The binder covers a patch of the WD40 domain-containing anaphase-promoting complex subunit 4 protein of Emiliania huxleyi, where strands bearing aromatic side chains meet loops carrying aspartates and hydrophobic residues.

Target sequence: MSSLRAFSPDGQQLAEAAPDGRLQLWDTGSSTLRQELARSSHLALRSTCVAWHGKSAAAALVAVGTDGGAVLLWDAARGELAHELRGHTQAVLDVAFDGADTLYSSGADKQVCCWSVSSGSLVHTFKAGKAAVHRLCLAPDGLHAALGGSAIRL

Starting binder, a 122-residue nanobody: QVQLVESGGGSVQPGGSLRLSCVVSGYTSGIELMGWFRQVPGKGLEWVSGILTGNGRTYYADSVKGRFTISQDNAKNTVYLQMNSLKPEDTAMYYCAARIYLPPLGGFSPYWGKGTQVTVSS

Structure prediction before any mutation:
Amino acid sequence: MSSLRAFSPDGQQLAEAAPDGRLQLWDTGSSTLRQELARSSHLALRSTCVAWHGKSAAAALVAVGTDGGAVLLWDAARGELAHELRGHTQAVLDVAFDGADTLYSSGADKQVCCWSVSSGSLVHTFKAGKAAVHRLCLAPDGLHAALGGSAIRL
Amino acid sequence: QVQLVESGGGSVQPGGSLRLSCVVSGYTSGIELMGWFRQVPGKGLEWVSGILTGNGRTYYADSVKGRFTISQDNAKNTVYLQMNSLKPEDTAMYYCAARIYLPPLGGFSPYWGKGTQVTVSS
């Protein structure tokens, strides 16, 4: 299911979404806090899920779902909010990156949103049944979606 | 930019046939695979069929084997779904999807069409 923790692709950092909406980046080797990311407008929003993007820490993005329906996309290397993705009308339940430029999010609003990572734009919305909104599943080499209670690989 | 445009949906009676088309436009590099998904209102997205564009290998969900045929015309960046012996349970919004390489984005990414409605009822 969704996790409030995600390791960077090289395993050297751990992203952890704190209960108050802060995103903590930890050095895994030394177990020390390297960075804490937050914006005042997002404090007190409860984080619901987190995912780390990509195969390279140099272009590291971290997506954080919130109980208010926003997905926060942080540039971990620059310590800045890259995008605030608004499309869900209820809590975000899961987030998952797919390929170079795609992020999926699922929400309690029974929708799955498909986002462009580079532009922050909503590309498409699919309806998901209530029973199926908790999990997105990606394969390393193809499209593999657990949408609406089905998991499929192309 | 990249767009997937479905066509060929409509209303038919049980036992009828429809042929869906999906055209990919606006890409500058290769297409790895294309496929069809469907969604009944209030239900999850269901995979229907797929094709690996490089070698033409085809795949089908058990629910459509023997009735649906996926094919491609690589010269036109088009995939087709021939749907025969249609049943009321085939009623859904049908979406085309493709995994496309765009060099500026640094890899393959999934792309989705906006869908075409298929309705099978008497």

Numbering is sequential along each chain and follows no antibody scheme. The binder's framework lies against target His124, Phe126 and Leu143, while its CDR3 loop meets the target stretch from Asp98 to Tyr104. Every structure here is predicted, and every outcome is computed from those models rather than measured.

## Mutant 1: Glu32Tyr, Ala97Met

Introducing Glu32Tyr and Ala97Met into the starting binder sharply lowers its predicted affinity. Neither Glu32 in CDR1 nor Ala97 at the base of CDR3 has a steady target contact, and the mutant has no reliable pose, so contacts do not explain the loss. The starting binder remains the working design.

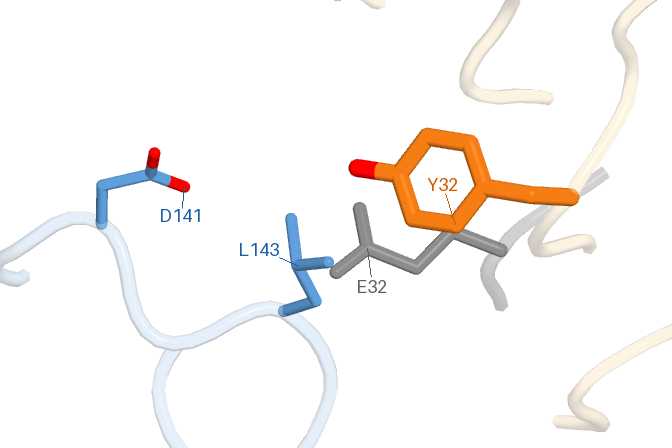
Glu32Tyr near target Asp141 and Leu143, with the old side chain gray, the new one orange and target residues blue. The close-ups each come from a single predicted structure, whose polar contacts are dashed; the discussion ignores those that don't recur across predictions.

## Mutant 2: Ala97Asn, Pro110Ile

Note on Ala97Asn with Pro110Ile: the pair greatly weakens modelled affinity. In CDR3, Pro110 rests against target Asp98, Thr102 and Tyr104. Isoleucine is also nonpolar but lacks the ring that restrains the backbone. That may matter, although the mutant cannot be placed with confidence and either substitution could be responsible.

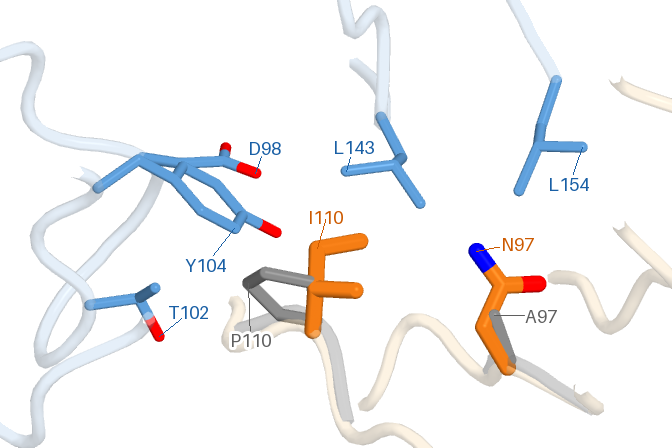
Pro110Ile and Ala97Asn laid onto the earlier pose, near target Asp98, Thr102, Tyr104 and Leu143.

## Mutant 3: Phe108Tyr, Ser109Gly

The predicted binding verdict for Phe108Tyr with Ser109Gly is much worse. In CDR3, Phe108 makes a backbone-to-backbone hydrogen bond with target Ala100, and Ser109 bonds to the backbone of target Ala100 and Asp101. No dependable pose emerges for the mutant. Glycine removes the serine hydroxyl and adds flexibility, which is a plausible cost.

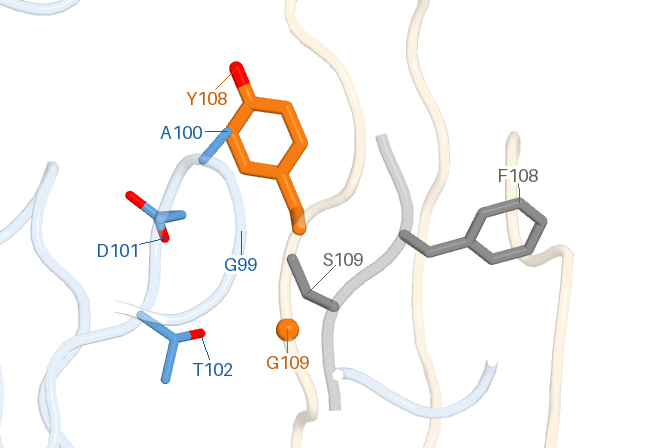
Ser109Gly and Phe108Tyr beside target Gly99, Ala100, Asp101 and Thr102.

## Mutant 4: Leu52Tyr, Leu102Tyr

With Leu52Tyr and Leu102Tyr, the binder is predicted to rank above the working design. Position 52 in CDR2 has no steady contact before or after. Leu102 in CDR3 has none either, but Tyr102 lies against target Asp101 and Ser118 and hydrogen-bonds to the serine. A ring tipped with a hydroxyl suits this polar spot and is the likelier source of the gain, though it is not tested alone.

The pose also shifts, and binder Gln39 and Trp112 lose their packing against target Lys127 and Leu143, respectively. Both substitutions are carried forward.

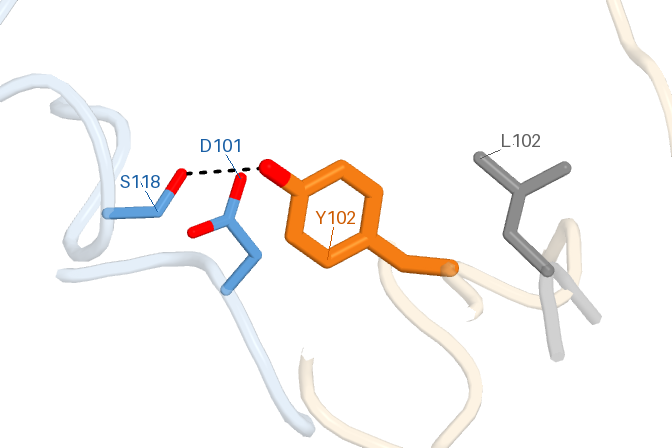
Leu102Tyr beside target Asp101 and Ser118.

## Mutant 5: Phe108Arg, Ser109Pro

Introducing Phe108Arg and Ser109Pro lowers computed affinity steeply. The original pair hydrogen-bonds to the target backbone at Ala100 and Asp101, with Ser109 also resting against that aspartate. Proline can donate no hydrogen bond and may bend this segment away, but the mutant's placement is too uncertain to confirm that or to clear the arginine.

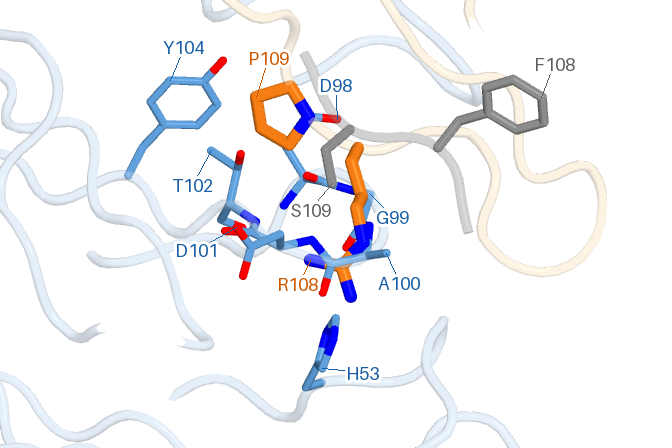
Phe108Arg and Ser109Pro laid onto the earlier pose, along target Asp98 to Thr102.

## Mutant 6: Ala97Phe, Arg99Leu, Pro110Ser

Note on Ala97Phe, Arg99Leu and Pro110Ser: together they severely weaken predicted affinity. In CDR3, Arg99 forms a salt bridge with target Asp98, while Pro110 sits against target Asp98 and Thr102. Leucine cannot supply the charge, serine loosens the backbone, and phenylalanine adds bulk at a position without steady contact. With no trustworthy pose, all remain possible causes.

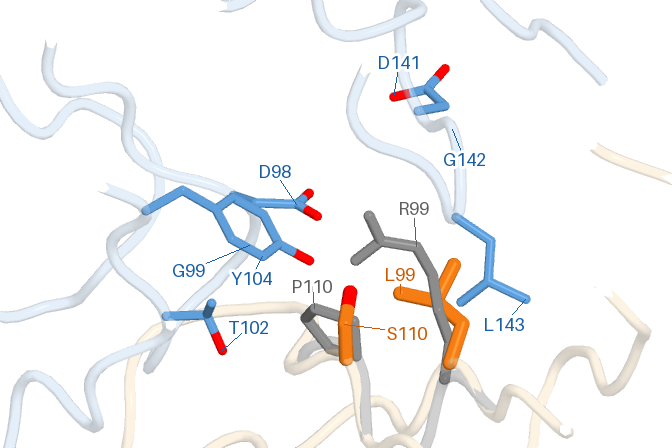
Pro110Ser and Arg99Leu laid onto the earlier pose, near target Asp98, Thr102 and Leu143.

## Mutant 7: Ala97Tyr, Tyr102Asp

For Ala97Tyr with Tyr102Asp, the computed verdict is far weaker binding. The ring of Tyr102 reaches target Asp101 and Ser118, whereas aspartate is shorter and would bring a negative charge toward the target's acid. Repulsion is only an inference, since the pose is unresolved and binder position 97 also grows.

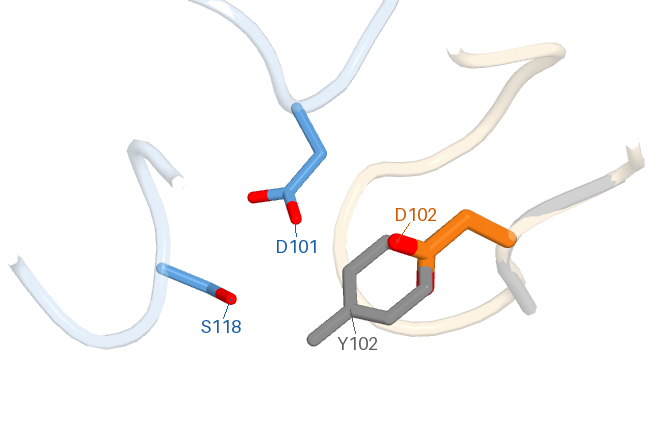
Tyr102Asp laid onto the earlier pose, beside target Asp101 and Ser118.

## Mutant 8: Leu33Phe, Ala97Glu

With Leu33Phe and Ala97Glu, the binder is expected to rank far below the working design. Leu33 in CDR1 makes a hydrophobic contact with target Leu143, while Ala97 has no steady partner. A rigid ring might crowd that contact, or glutamate might fit poorly at the base of CDR3. The model gives no firm pose to distinguish these.

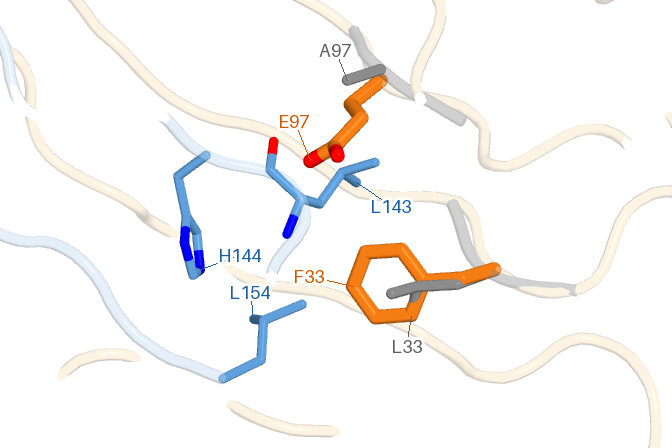
Ala97Glu and Leu33Phe laid onto the earlier pose, near target Leu143, His144 and Leu154.

## Mutant 9: Tyr102Trp, Leu105Ser, Gly107Ala

Introducing Tyr102Trp, Leu105Ser and Gly107Ala into CDR3 greatly lowers predicted affinity. In the working design, Tyr102 bonds to target Ser118, Leu105 covers target Ala100 and Asp101, and Gly107 grazes the same alanine. The mutant has no convincing pose. Losing the tyrosine hydroxyl, the leucine's bulk or the glycine's freedom could each contribute.

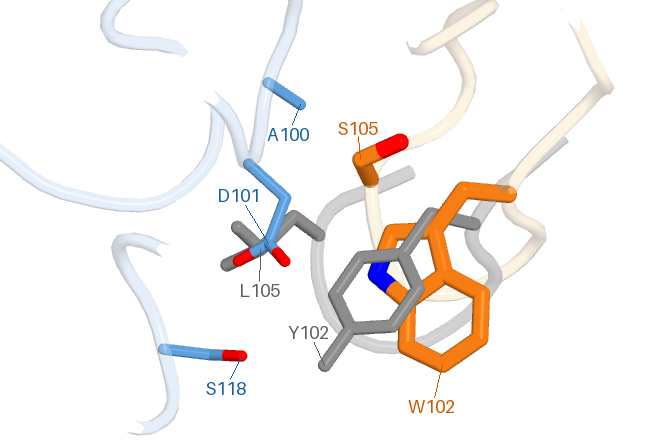
Leu105Ser and Tyr102Trp near target Ala100, Asp101 and Ser118.

## Mutant 10: Tyr59Arg, Leu105Arg

Note on Tyr59Arg with Leu105Arg: the pair improves modelled affinity. Position 59 in CDR2 makes no steady contact with either side chain. Arg105 keeps the leucine's packing against target Ala100 and Asp101, reaches target Val117, and adds a hydrogen bond to the Ala100 backbone. Its long stem seems to stand in for leucine while its charged tip suits an acidic loop, although the substitutions are not tested separately. Both enter the working design.

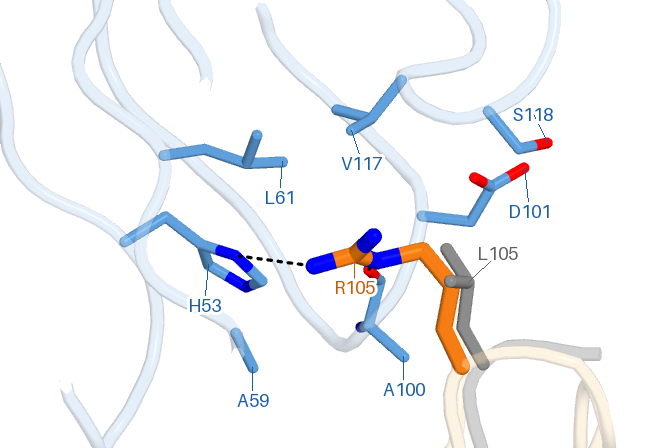
Leu105Arg among target His53, Ala100, Asp101 and Val117.

## Mutant 11: Tyr52His, Arg99Asn, Arg105Thr

The predicted verdict for Tyr52His, Arg99Asn and Arg105Thr is much poorer binding. Tyr52 only brushes target Asp141, but Arg99 pairs with target Asp98 and leans on Leu143, and Arg105 engages target Ala100, Asp101 and Val117. The mutant cannot be positioned reliably. Losing both arginines' reach and charge seems the likeliest explanation.

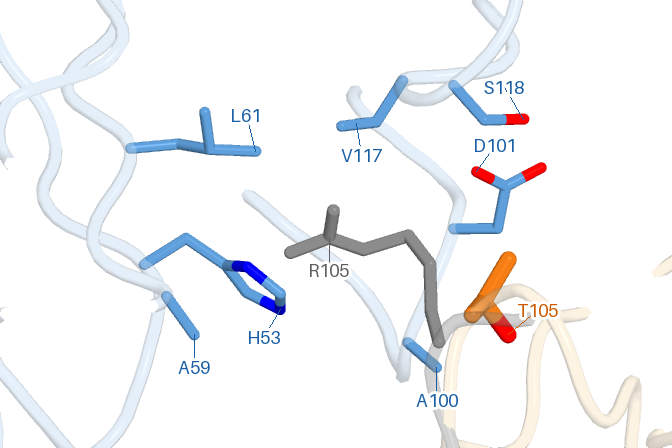
Arg105Thr laid onto the earlier pose, near target His53, Ala100, Asp101 and Val117.

## Mutant 12: Tyr102Ile, Pro110Arg

With Tyr102Ile and Pro110Arg, the binder is predicted to fall far below the working design. Isoleucine cannot reproduce the hydrogen bond to target Ser118, and arginine replaces a compact ring seated against target Asp98 and Thr102. The pose is uncertain, so nothing shows the new charge pairing with that aspartate.

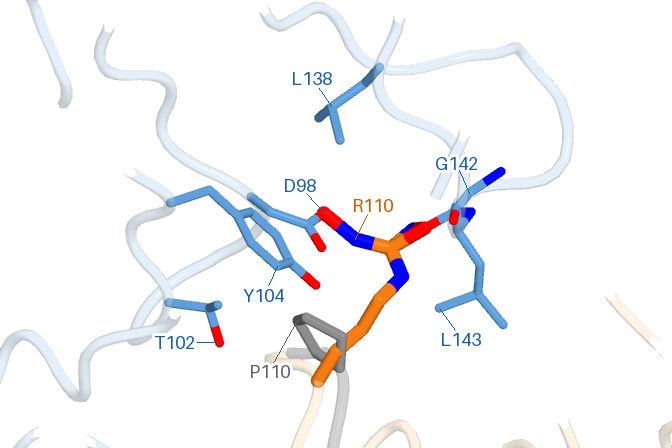
Pro110Arg near target Asp98, Thr102, Tyr104 and Leu143.

## Mutant 13: Tyr102Lys, Pro110Val

Introducing Tyr102Lys and Pro110Val sharply lowers expected affinity. Lysine could in principle complement target Asp101, and valine is close to proline in size, yet no credible pose results. This suggests that charge cannot replace the tyrosine's fit against target Asp101 and Ser118, that proline's rigidity matters beside target Asp98 and Thr102, or both.

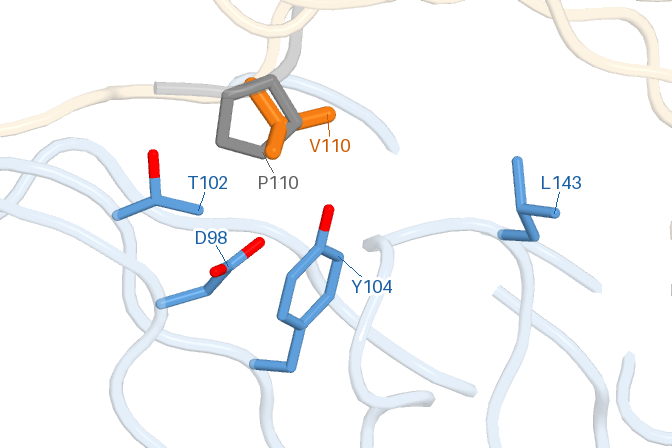
Pro110Val near target Asp98, Thr102, Tyr104 and Leu143.

## Mutant 14: Ile100Val, Phe108Tyr, Ser109Asn

Note on Ile100Val, Phe108Tyr and Ser109Asn: together they improve predicted affinity. Binder position 100 in CDR3 stays without steady contact, and Tyr108 preserves the backbone bond to target Ala100. Where Ser109 bonds to the backbone of target Ala100 and Asp101, Asn109 bonds to that of Asp101 and Thr102. It also rests against the aspartate and bonds to the threonine side chain.

The longer amide may match this loop better, and the tolerance of Tyr108 here points toward glycine as the problem in mutant 3. Elsewhere, binder Arg59 gains a salt bridge with target Asp141, binder Tyr102 gains packing against target Ala100, and binder Arg105 loses its packing against target Val117. All three substitutions are kept.

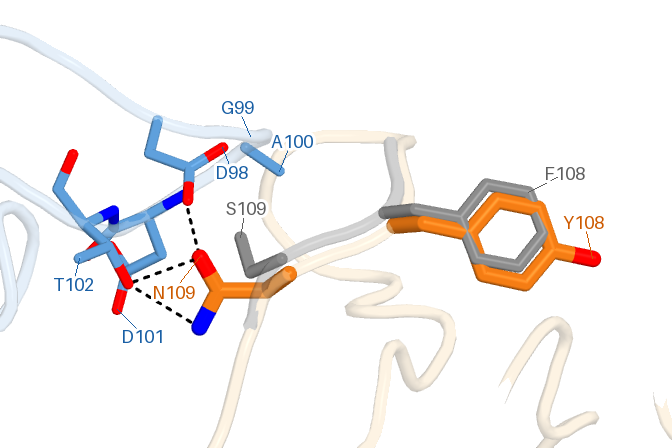
Ser109Asn and Phe108Tyr along target Asp98 to Thr102.

## Mutant 15: Ala97Leu, Gly106Arg

For Ala97Leu with Gly106Arg, the modelled verdict is far worse binding. Neither CDR3 position has a steady contact beforehand. Leu97 gains none, and Arg106 only skims target Ala100 and Asp101. The pose shifts, giving binder Arg105 a salt bridge with target Asp101 and hydrogen bonds to that residue's backbone and to target Thr102.

Meanwhile, framework Trp47 loses target Leu154, and framework Tyr95 loses target His124 and Phe126. The new polar contacts apparently do not make up for this lost packing.

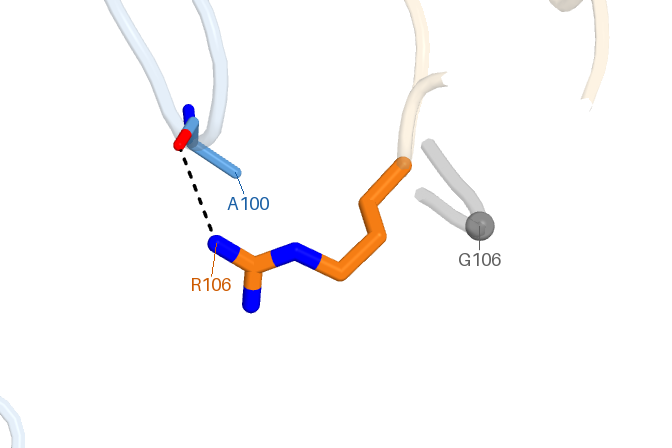
Gly106Arg near target Ala100, with the old binder laid onto the new pose.

## Mutant 16: Arg59Glu, Gly107Asn

With Arg59Glu and Gly107Asn, the binder's computed rank is far below the working design. Glu59 loses the salt bridge to target Asp141 and may be repelled by it. Asn107, like the glycine, only grazes target Ala100. Binder Arg105 also loses its bond to the target Ala100 backbone and its packing against Asp101, and binder Trp47 parts from target Leu154, so the cost may extend beyond the charge reversal.

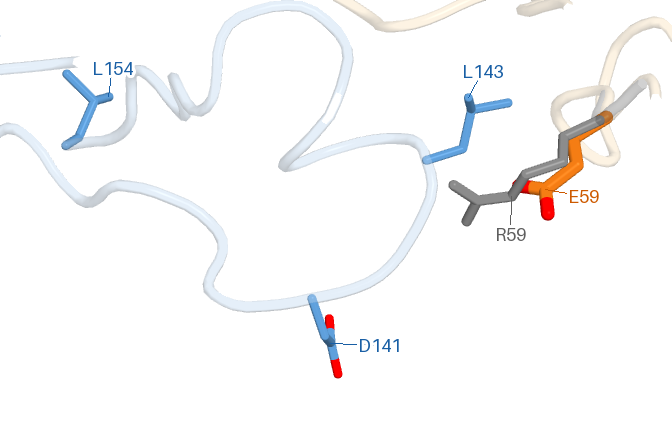
Arg59Glu near target Asp141, Leu143 and Leu154.

## The resulting design

The best design is mutant 14, which carries Leu52Tyr, Tyr59Arg, Ile100Val, Leu102Tyr, Leu105Arg, Phe108Tyr and Ser109Asn. It is predicted to bind far better than the starting nanobody, with moderate confidence in the modelled interface.

Final sequence: QVQLVESGGGSVQPGGSLRLSCVVSGYTSGIELMGWFRQVPGKGLEWVSGIYTGNGRTRYADSVKGRFTISQDNAKNTVYLQMNSLKPEDTAMYYCAARVYYPPRGGYNPYWGKGTQVTVSS

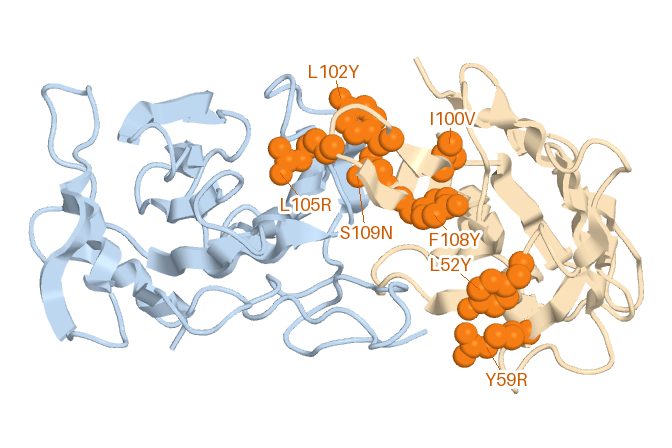
The whole final complex, with the target pale blue, the binder pale orange and side chains that differ from the start as orange spheres.

## What this target wants from a binder

The predictions favor a CDR3 that offers positive charge and hydrogen bonds to the target's acidic loop. Binder Arg99 pairs with target Asp98, and binder Arg105 lies across target Ala100 and Asp101 while bonding to His53. Binder Tyr102 supplies a ring and a hydroxyl that reaches target Ser118. The backbone at binder position 108 and the amide of Asn109 hold the target's main chain, with the compact Pro110 alongside. From CDR2, Arg59 complements target Asp141.

They also favor keeping the binder's hydrophobic and aromatic contacts: Leu33 against target Leu143, Leu45 against target Phe126 and Leu147, Trp47 against target Leu154, and Tyr95 and Trp112 against target His124 and Phe126.

The models disfavor enlarging binder Ala97, even though it has no steady target contact, and replacing Arg99, Tyr102 or Pro110. The same goes for glycine or proline at binder position 109, short polar residues at 105, and an acid at 59. Because every mutant combines substitutions, these preferences are inferences, best supported where losses recur with different partners, as at Ala97, Tyr102 and Pro110.